Target: 8-oxo-dGTP diphosphatase, a bacterial enzyme: MKKVEVVAAILMHNDEILCAQRAENKLEYISKKFEFPGGKIEAGETHQEALKRELQEELDINPEINELYLTVVHQYPDFELTMHSFVCKMPNRKITLKEHISYVWLKKEDFLELDWAAADLPIVYKMMQDE
Starting binder, a nanobody, with both chains numbered sequentially as shown: QVQLVESGGGLVQAGGSLRLSCAASGSIYEIISMGWYRQAPGKQREVVATSTSGGKNSYADSVKGRFTISRDNDKNTVDLQMNNLKPEDTADYYCRAILRTDPVQWEIYWGQGTQVTVSS

Modelled complex:
Amino acid sequence: MKKVEVVAAILMHNDEILCAQRAENKLEYISKKFEFPGGKIEAGETHQEALKRELQEELDINPEINELYLTVVHQYPDFELTMHSFVCKMPNRKITLKEHISYVWLKKEDFLELDWAAADLPIVYKMMQDE
Amino acid sequence: QVQLVESGGGLVQAGGSLRLSCAASGSIYEIISMGWYRQAPGKQREVVATSTSGGKNSYADSVKGRFTISRDNDKNTVDLQMNNLKPEDTADYYCRAILRTDPVQWEIYWGQGTQVTVSS
Repeated sequence: MKKVEVVAAILMHNDEILCAQRAENKLEYISKKFEFPGGKIEAGETHQEALKRELQEELDINPEINELYLTVVHQYPDFELTMHSFVCKMPNRKITLKEHISYVWLKKEDFLELDWAAADLPIVYKMMQDE
Repeated sequence: QVQLVESGGGLVQAGGSLRLSCAASGSIYEIISMGWYRQAPGKQREVVATSTSGGKNSYADSVKGRFTISRDNDKNTVDLQMNNLKPEDTADYYCRAILRTDPVQWEIYWGQGTQVTVSS
């Protein structure tokens, strides 16, 4: 069983959160789904180092990485994903997409109008339940 | 450039029915969600029903079983069939859409509203 460990950013500005849409992929279960931005942890990186690198590469931003929010273990058909999500407070909503095809800033009550990747849903549900 | 225009509001007796319609027009690349919100005098705006492009419909508890949302993706319209209306359904009803006018950024758009008055 292939295992992948990733970090993800819950990018917040006031009460809105960045939701980014993945590009088309041959794996249907992630193709064009919405997600919290992030990526694989590379050898020798801390979670914070990996997340800072991924955010610079994907969105051209360098926010402060705040607290761990939720770790999700999700079984996809082809691999097991462990995802560590972190709160990242933004001074503004300025981003530059380099890999994702689209994005939206939404309040948490609007999250279920998007088609989320399955591994991201536990984070979505937790945020909608939290005050 | 993008406009959401509501129609179908009016005065109706309790127990009656109304059908609201909203049409989105302008330079629209894609609509991911359309829905209806309402605001009664002196109250905050609240969600009534939403419908996603994937066909997922959602309803406020107060309207379940009485209201039905439907979309026509070819016409970029969303309708709200309101049956068994009650005086507490009296409000301004607003169409809302999550859509994009370019390939990249989704945004929320609102209509100007249509008034529904349900008399007892």

Structures and outcomes here are all computed, not measured: they are what a structure prediction model expects, and real binding may differ.

## S33T + R96E + V104T

Problem: Explain what S33T + R96E + V104T does to the binding of the binder.

Solution: It is predicted to impair binding severely, so the parent stays. In the parent, CDR1 Ser33 hydrogen-bonds to target Glu113, CDR3 Arg96 forms salt bridges with target Asp110 and Glu113, and CDR3 Val104 lies against target Leu97 and Tyr103. The model finds no reliable placement for the variant. A likely contributor is R96E, which sets a negative charge before two acids, though the three substitutions are not separated.

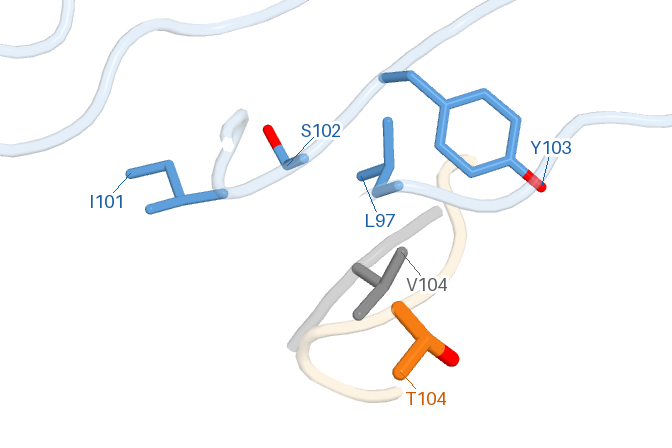
V104T laid onto the parent's pose, with the old side chain gray, the new one orange and target residues Leu97, Ile101, Ser102 and Tyr103 blue. Dashes in these pictures mark polar contacts in a single prediction; only those that persist from model to model count as bonds in the text.

## I32Y + R100I

Problem: Does I32Y + R100I confer improved recognition of the target?

Solution: No, recognition is predicted to worsen greatly, and the parent is kept. CDR1 Ile32 rests on target Phe34 in the parent, while CDR3 Arg100 only grazes target Gln21, Ile101 and Ser102. The variant has no trustworthy pose. Tyrosine is bulkier than isoleucine and may fit poorly beside Phe34, but R100I also removes a positive charge, and the pair cannot be untangled.

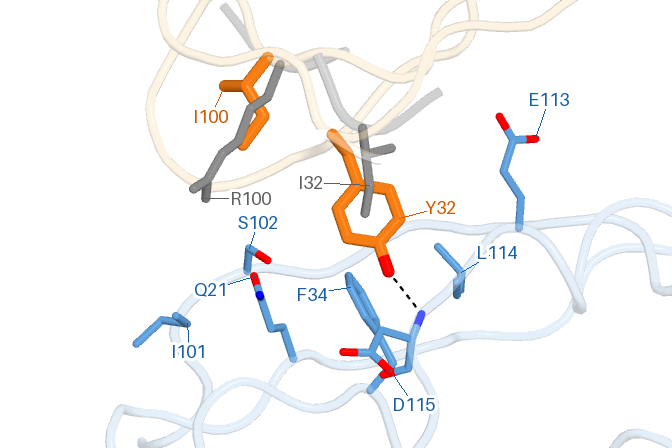
I32Y and R100I, with target residues Gln21, Phe34, Ile101, Ser102, Glu113, Leu114 and Asp115.

## T50V + T52G

Problem: Does the T50V + T52G variant hold on to the target more tightly?

Solution: Seemingly not; its predicted grip stays about the same, and the parent is retained. Both CDR2 threonines lie against target Glu113. Val50 keeps that contact, whereas Gly52, with no side chain to offer, almost loses it. Elsewhere, Ser53 gains a backbone-to-backbone hydrogen bond with Glu113 and Trp106 reaches target Ser102. These gains may offset the loss at position 52.

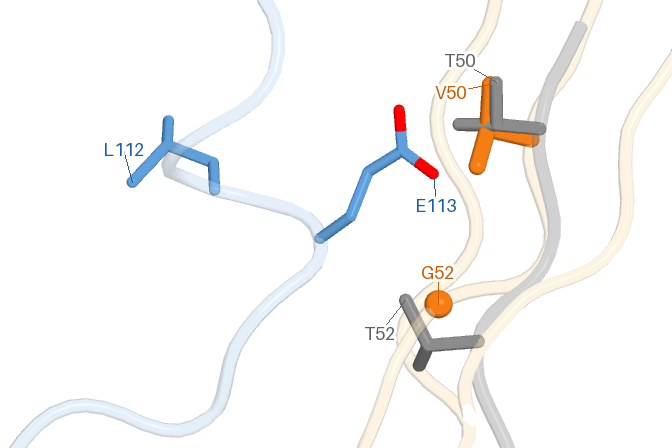
T50V and T52G, with target residues Leu112 and Glu113.

## V104P + Q105E + W106F

Problem: Explain what V104P + Q105E + W106F does to the binding of the binder.

Solution: It is predicted to enhance binding, and the variant becomes the new parent. All three sites are in CDR3. Pro104 keeps valine's contacts with target Leu97 and Tyr103, including the backbone hydrogen bond to Tyr103. Glu105 keeps glutamine's hydrogen bond to Tyr103 and adds a salt bridge with target Arg93. Phe106 still covers target Phe34 and Val104 but gives up tryptophan's hydrogen bond to Ser102. Arg100 also gains a hydrogen bond to the backbone of target Ile101. The new charge pair is a plausible reason for the gain, though the substitutions were made together.

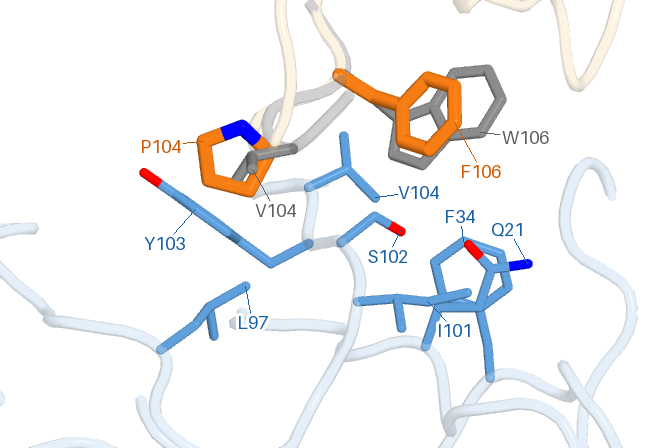
V104P and W106F, with target residues Gln21, Phe34, Leu97, Ile101, Ser102, Tyr103 and Val104.

## I32N + I98R + R100L

Problem: Does I32N + I98R + R100L confer improved recognition of the target?

Solution: No, recognition is predicted to worsen greatly, so the parent stands. There, Ile32 covers target Phe34, CDR3 Ile98 sits against target Leu106 and Glu113, and Arg100 bonds to the backbone of Ile101. The model cannot place the variant dependably. Polar Asn32 and charged Arg98 probably suit the greasy Phe34 and Leu106 less well than isoleucine, but no single substitution can be blamed.

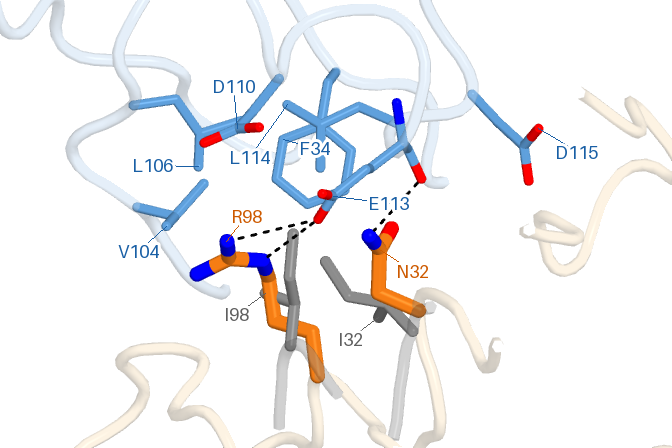
I32N and I98R, with target residues Phe34, Val104, Leu106, Asp110, Glu113, Leu114 and Asp115.

## I32K + I98K

Problem: Does the I32K + I98K variant hold on to the target more tightly?

Solution: Seemingly not; its grip is predicted to loosen drastically, and the parent is unchanged. The same two isoleucines, facing Phe34 and Leu106, both become lysine, and again no dependable pose emerges. A charge beside hydrophobic residues is likely costly. Nearby Glu113 might have welcomed a positive charge at position 98, yet any such benefit is not enough here.

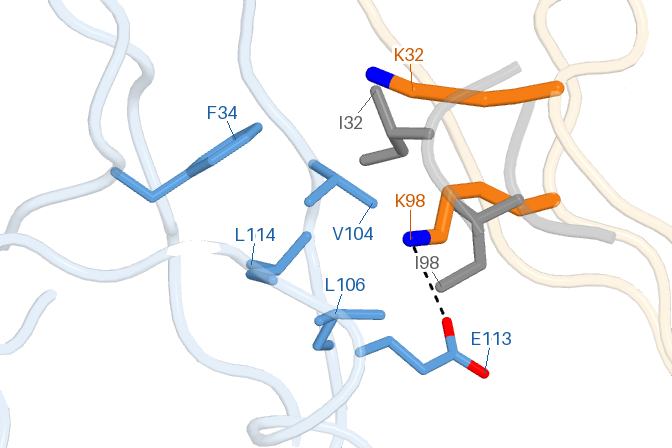
I32K and I98K, with target residues Phe34, Val104, Leu106, Glu113 and Leu114.

## S33E + E105I

Problem: Explain what S33E + E105I does to the binding of the binder.

Solution: It is predicted to impair binding severely, leaving the parent in place. Ser33 hydrogen-bonds to target Glu113, and Glu105 pairs with target Arg93 and bonds to Tyr103. The variant yields no believable pose. S33E brings an acid to an acid, and Ile105 cannot form a salt bridge; either or both could be responsible.

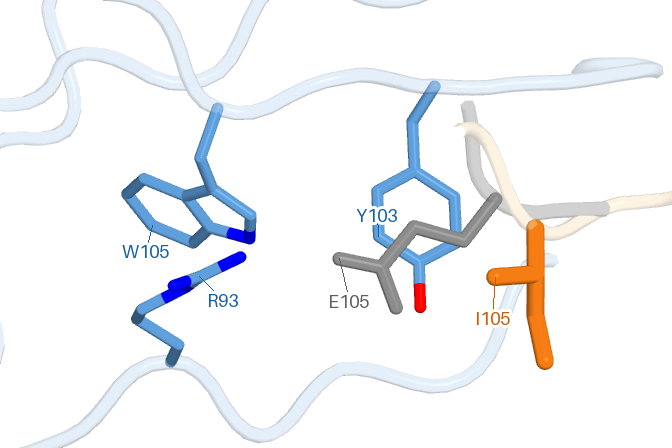
E105I laid onto the parent's pose, with target residues Arg93, Tyr103 and Trp105.

## S53F + E105I + F106Y

Problem: Does S53F + E105I + F106Y confer improved recognition of the target?

Solution: No, recognition is predicted to worsen greatly, and the parent is kept. This time the pose survives. Ile105 still lies against target Tyr103 but loses the hydrogen bond there and the salt bridge with Arg93. Tyr106 reproduces phenylalanine's contacts, and CDR2 Phe53 touches target Asp115 as lightly as serine did. The lost polar contacts at position 105 are the clearest visible change, and so the likeliest reason.

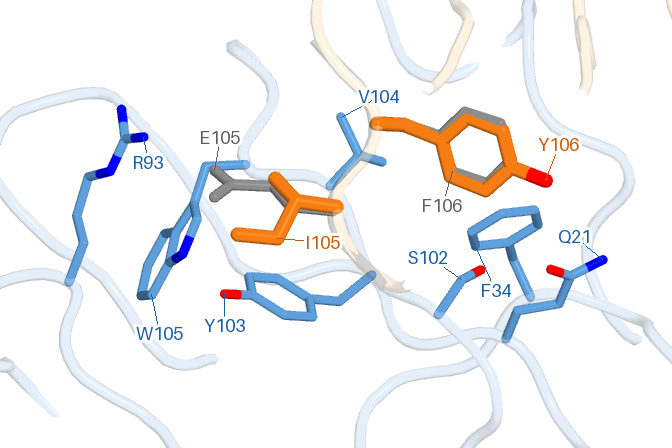
E105I and F106Y, with target residues Gln21, Phe34, Arg93, Ser102, Tyr103, Val104 and Trp105.

## S33G + K56Y + I108R

Problem: Does the S33G + K56Y + I108R variant hold on to the target more tightly?

Solution: Seemingly not; its grip is predicted to loosen drastically, so the parent remains. CDR3 Arg108 keeps isoleucine's contact with target Leu106 and adds salt bridges with Glu16 and Asp110. CDR2 Tyr56 meets Asp115 only lightly, like the lysine before it, and Thr52 gains contact with Leu114 and Asp115. Against this, Gly33 loses serine's hydrogen bond to Glu113, and Arg100 loses its bond to Ile101. Those losses may outweigh the gains, but the contacts do not settle it.

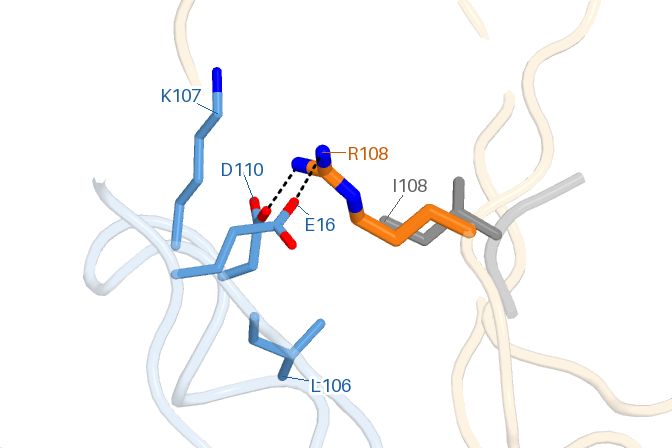
I108R, with target residues Glu16, Leu106, Lys107 and Asp110.

## S53N + L99I + F106Y

Problem: Explain what S53N + L99I + F106Y does to the binding of the binder.

Solution: It is predicted to impair binding, and the parent holds its place. Tyr106 keeps every listed contact of Phe106, with target Phe34, Ser102, Val104 and Tyr103. CDR3 residue 99 has no lasting contact with the target before or after, and Asn53 merely gives up serine's faint touch on Asp115. The contacts do not explain the drop.

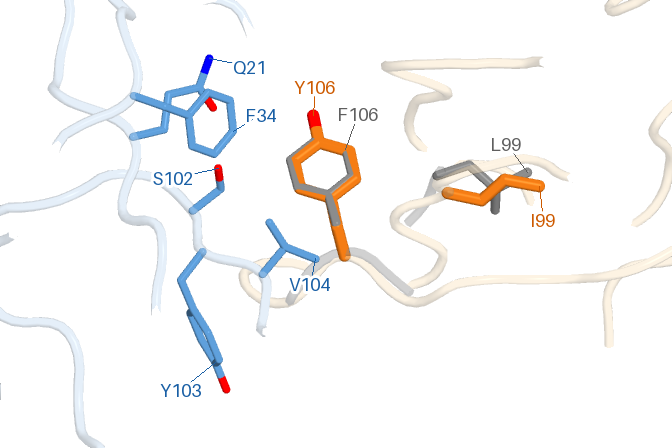
L99I and F106Y, with target residues Gln21, Phe34, Ser102, Tyr103 and Val104.

## R96H + P104G

Problem: Does R96H + P104G confer improved recognition of the target?

Solution: No, recognition is predicted to worsen greatly, and the parent carries on. His96 still hydrogen-bonds to Glu113, but arginine's salt bridges with Asp110 and Glu113 are gone. Gly104 loses proline's contact with Leu97 and its backbone bond to Tyr103. New hydrogen bonds from Ser33 to Glu113's backbone and from Tyr37 to Asp110 do not compensate. Weaker charge pairing and a missing side chain both plausibly contribute.

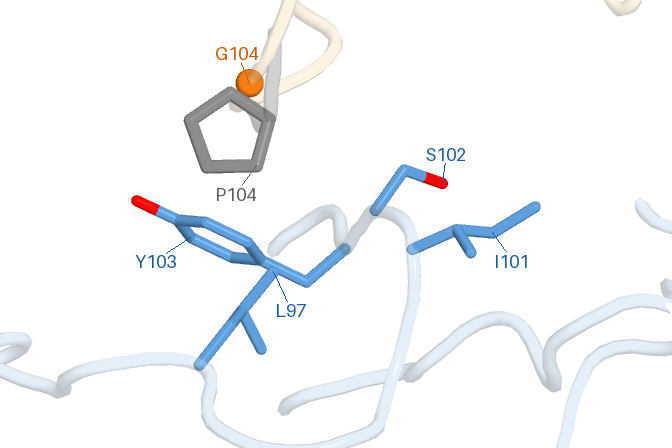
P104G, with target residues Leu97, Ile101, Ser102 and Tyr103.

## S33L + S53R

Problem: Does the S33L + S53R variant hold on to the target more tightly?

Solution: Seemingly not; its grip is predicted to loosen drastically, and the parent stays. Ser33 hydrogen-bonds to Glu113, while Ser53 only brushes Asp115. The variant has no pose the model trusts. Leu33 cannot make a side-chain hydrogen bond, which may matter beside an acid; Arg53, although opposite in charge to Asp115, brings no rescue.

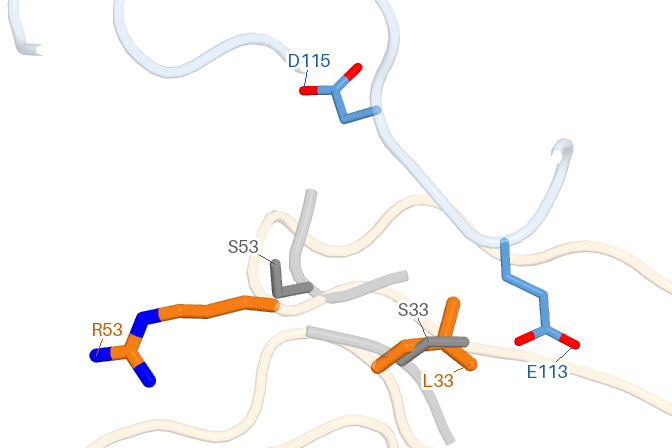
S33L and S53R, with target residues Glu113 and Asp115.

## S33L + S53F

Problem: Explain what S33L + S53F does to the binding of the binder.

Solution: It is predicted to impair binding severely, so the parent is unchanged. Leu33 returns, now with an aromatic ring at position 53, and the model again fails to settle on a pose. The shared S33L is a reasonable suspect, since it gives up the polar link to Glu113, but it has not been tried alone.

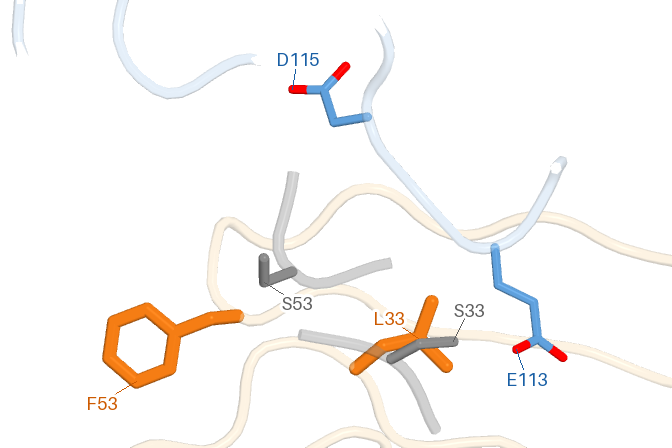
S33L and S53F, with target residues Glu113 and Asp115.

## G54I + N57I

Problem: Does G54I + N57I confer improved recognition of the target?

Solution: Yes, recognition is predicted to improve, and this variant becomes the parent. In CDR2, Gly54 offers only a backbone hydrogen bond to target Asp115; Ile54 replaces it with side-chain contact against the same residue. Residue 57 has no lasting target contact either way. The added surface at position 54 may help, though N57I's share is unknown.

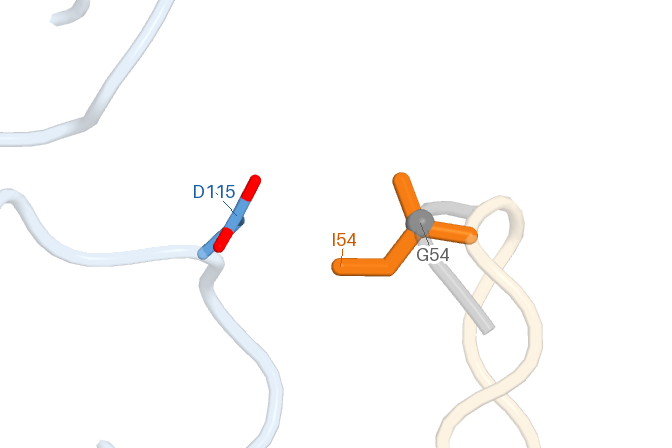
G54I, with target residue Asp115.

## K56R + R100L

Problem: Does the K56R + R100L variant hold on to the target more tightly?

Solution: Seemingly not; its grip is predicted to loosen drastically, and the parent is retained. Lys56 only skims target Leu112, while Arg100 hydrogen-bonds to the backbone of Ile101. The variant gets no firm pose. K56R preserves the charge, so R100L, which removes a charge and a hydrogen bond, looks the more disruptive, but this is not isolated.

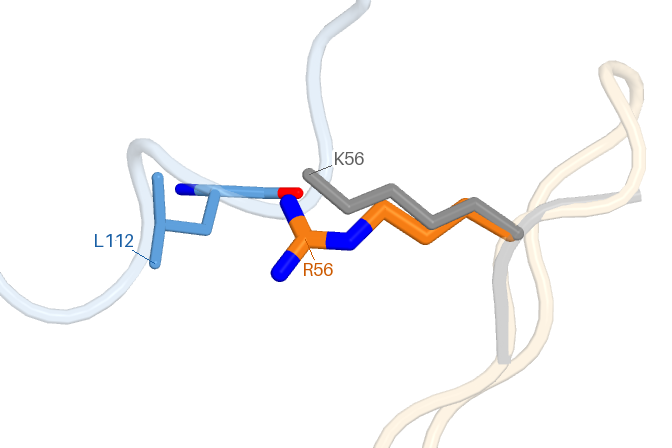
K56R laid onto the parent's pose, with target residue Leu112.

## L99I + T101G + P103T

Problem: Explain what L99I + T101G + P103T does to the binding of the binder.

Solution: It is predicted to enhance binding, and its substitutions are carried forward. None of these CDR3 residues has a lasting target contact, before or after. Nearby, Arg100 gains contact with target Ser102, while Thr50 loses its contact with Glu113. An effect on the loop's shape is possible, but the contacts do not show why the variant improves.

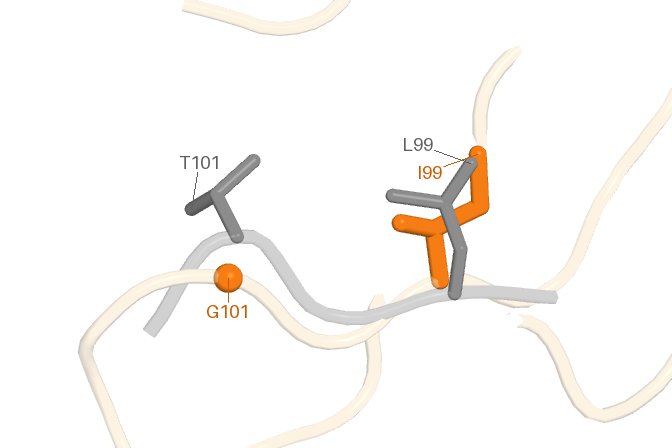
L99I and T101G, with no target residue close enough to be drawn.

## The best design

The last variant is the best overall and is predicted to bind far better than the start. It combines V104P + Q105E + W106F, G54I + N57I and L99I + T101G + P103T: QVQLVESGGGLVQAGGSLRLSCAASGSIYEIISMGWYRQAPGKQREVVATSTSIGKISYADSVKGRFTISRDNDKNTVDLQMNNLKPEDTADYYCRAIIRGDTPEFEIYWGQGTQVTVSS

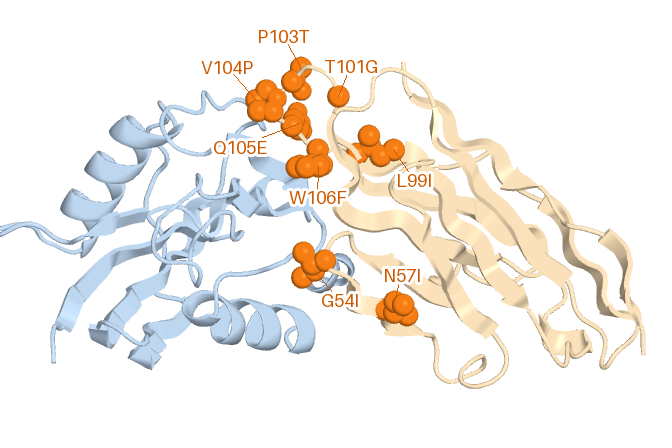
The whole final complex, with the target pale blue, the binder pale orange and the side chains that differ from the start as orange spheres.

## What this target wants from a binder

The predictions favor a binder that matches the target's charges and covers its hydrophobic patches. Arg96 answers Asp110 and Glu113; glutamate and histidine there both appear in losing variants. Glu105 answers Arg93, and both variants with isoleucine there fare much worse. Position 33 seems to want serine beside Glu113: threonine, glutamate, glycine and leucine all lose, though always in company.

Isoleucine suits positions 32 and 98, facing Phe34 and Leu106; polar or charged replacements are best avoided. Position 106 wants an aromatic ring, with phenylalanine in the best design. Position 104 favors proline over threonine or glycine, and position 54 favors isoleucine against Asp115. Arg100 is worth keeping, since isoleucine and leucine appear only in losing variants.

Positions 50 and 52 look more tolerant. Positions 99, 101 and 103 can matter without touching the target. Most substitutions were tested in groups, so these preferences are leads, not proven rules.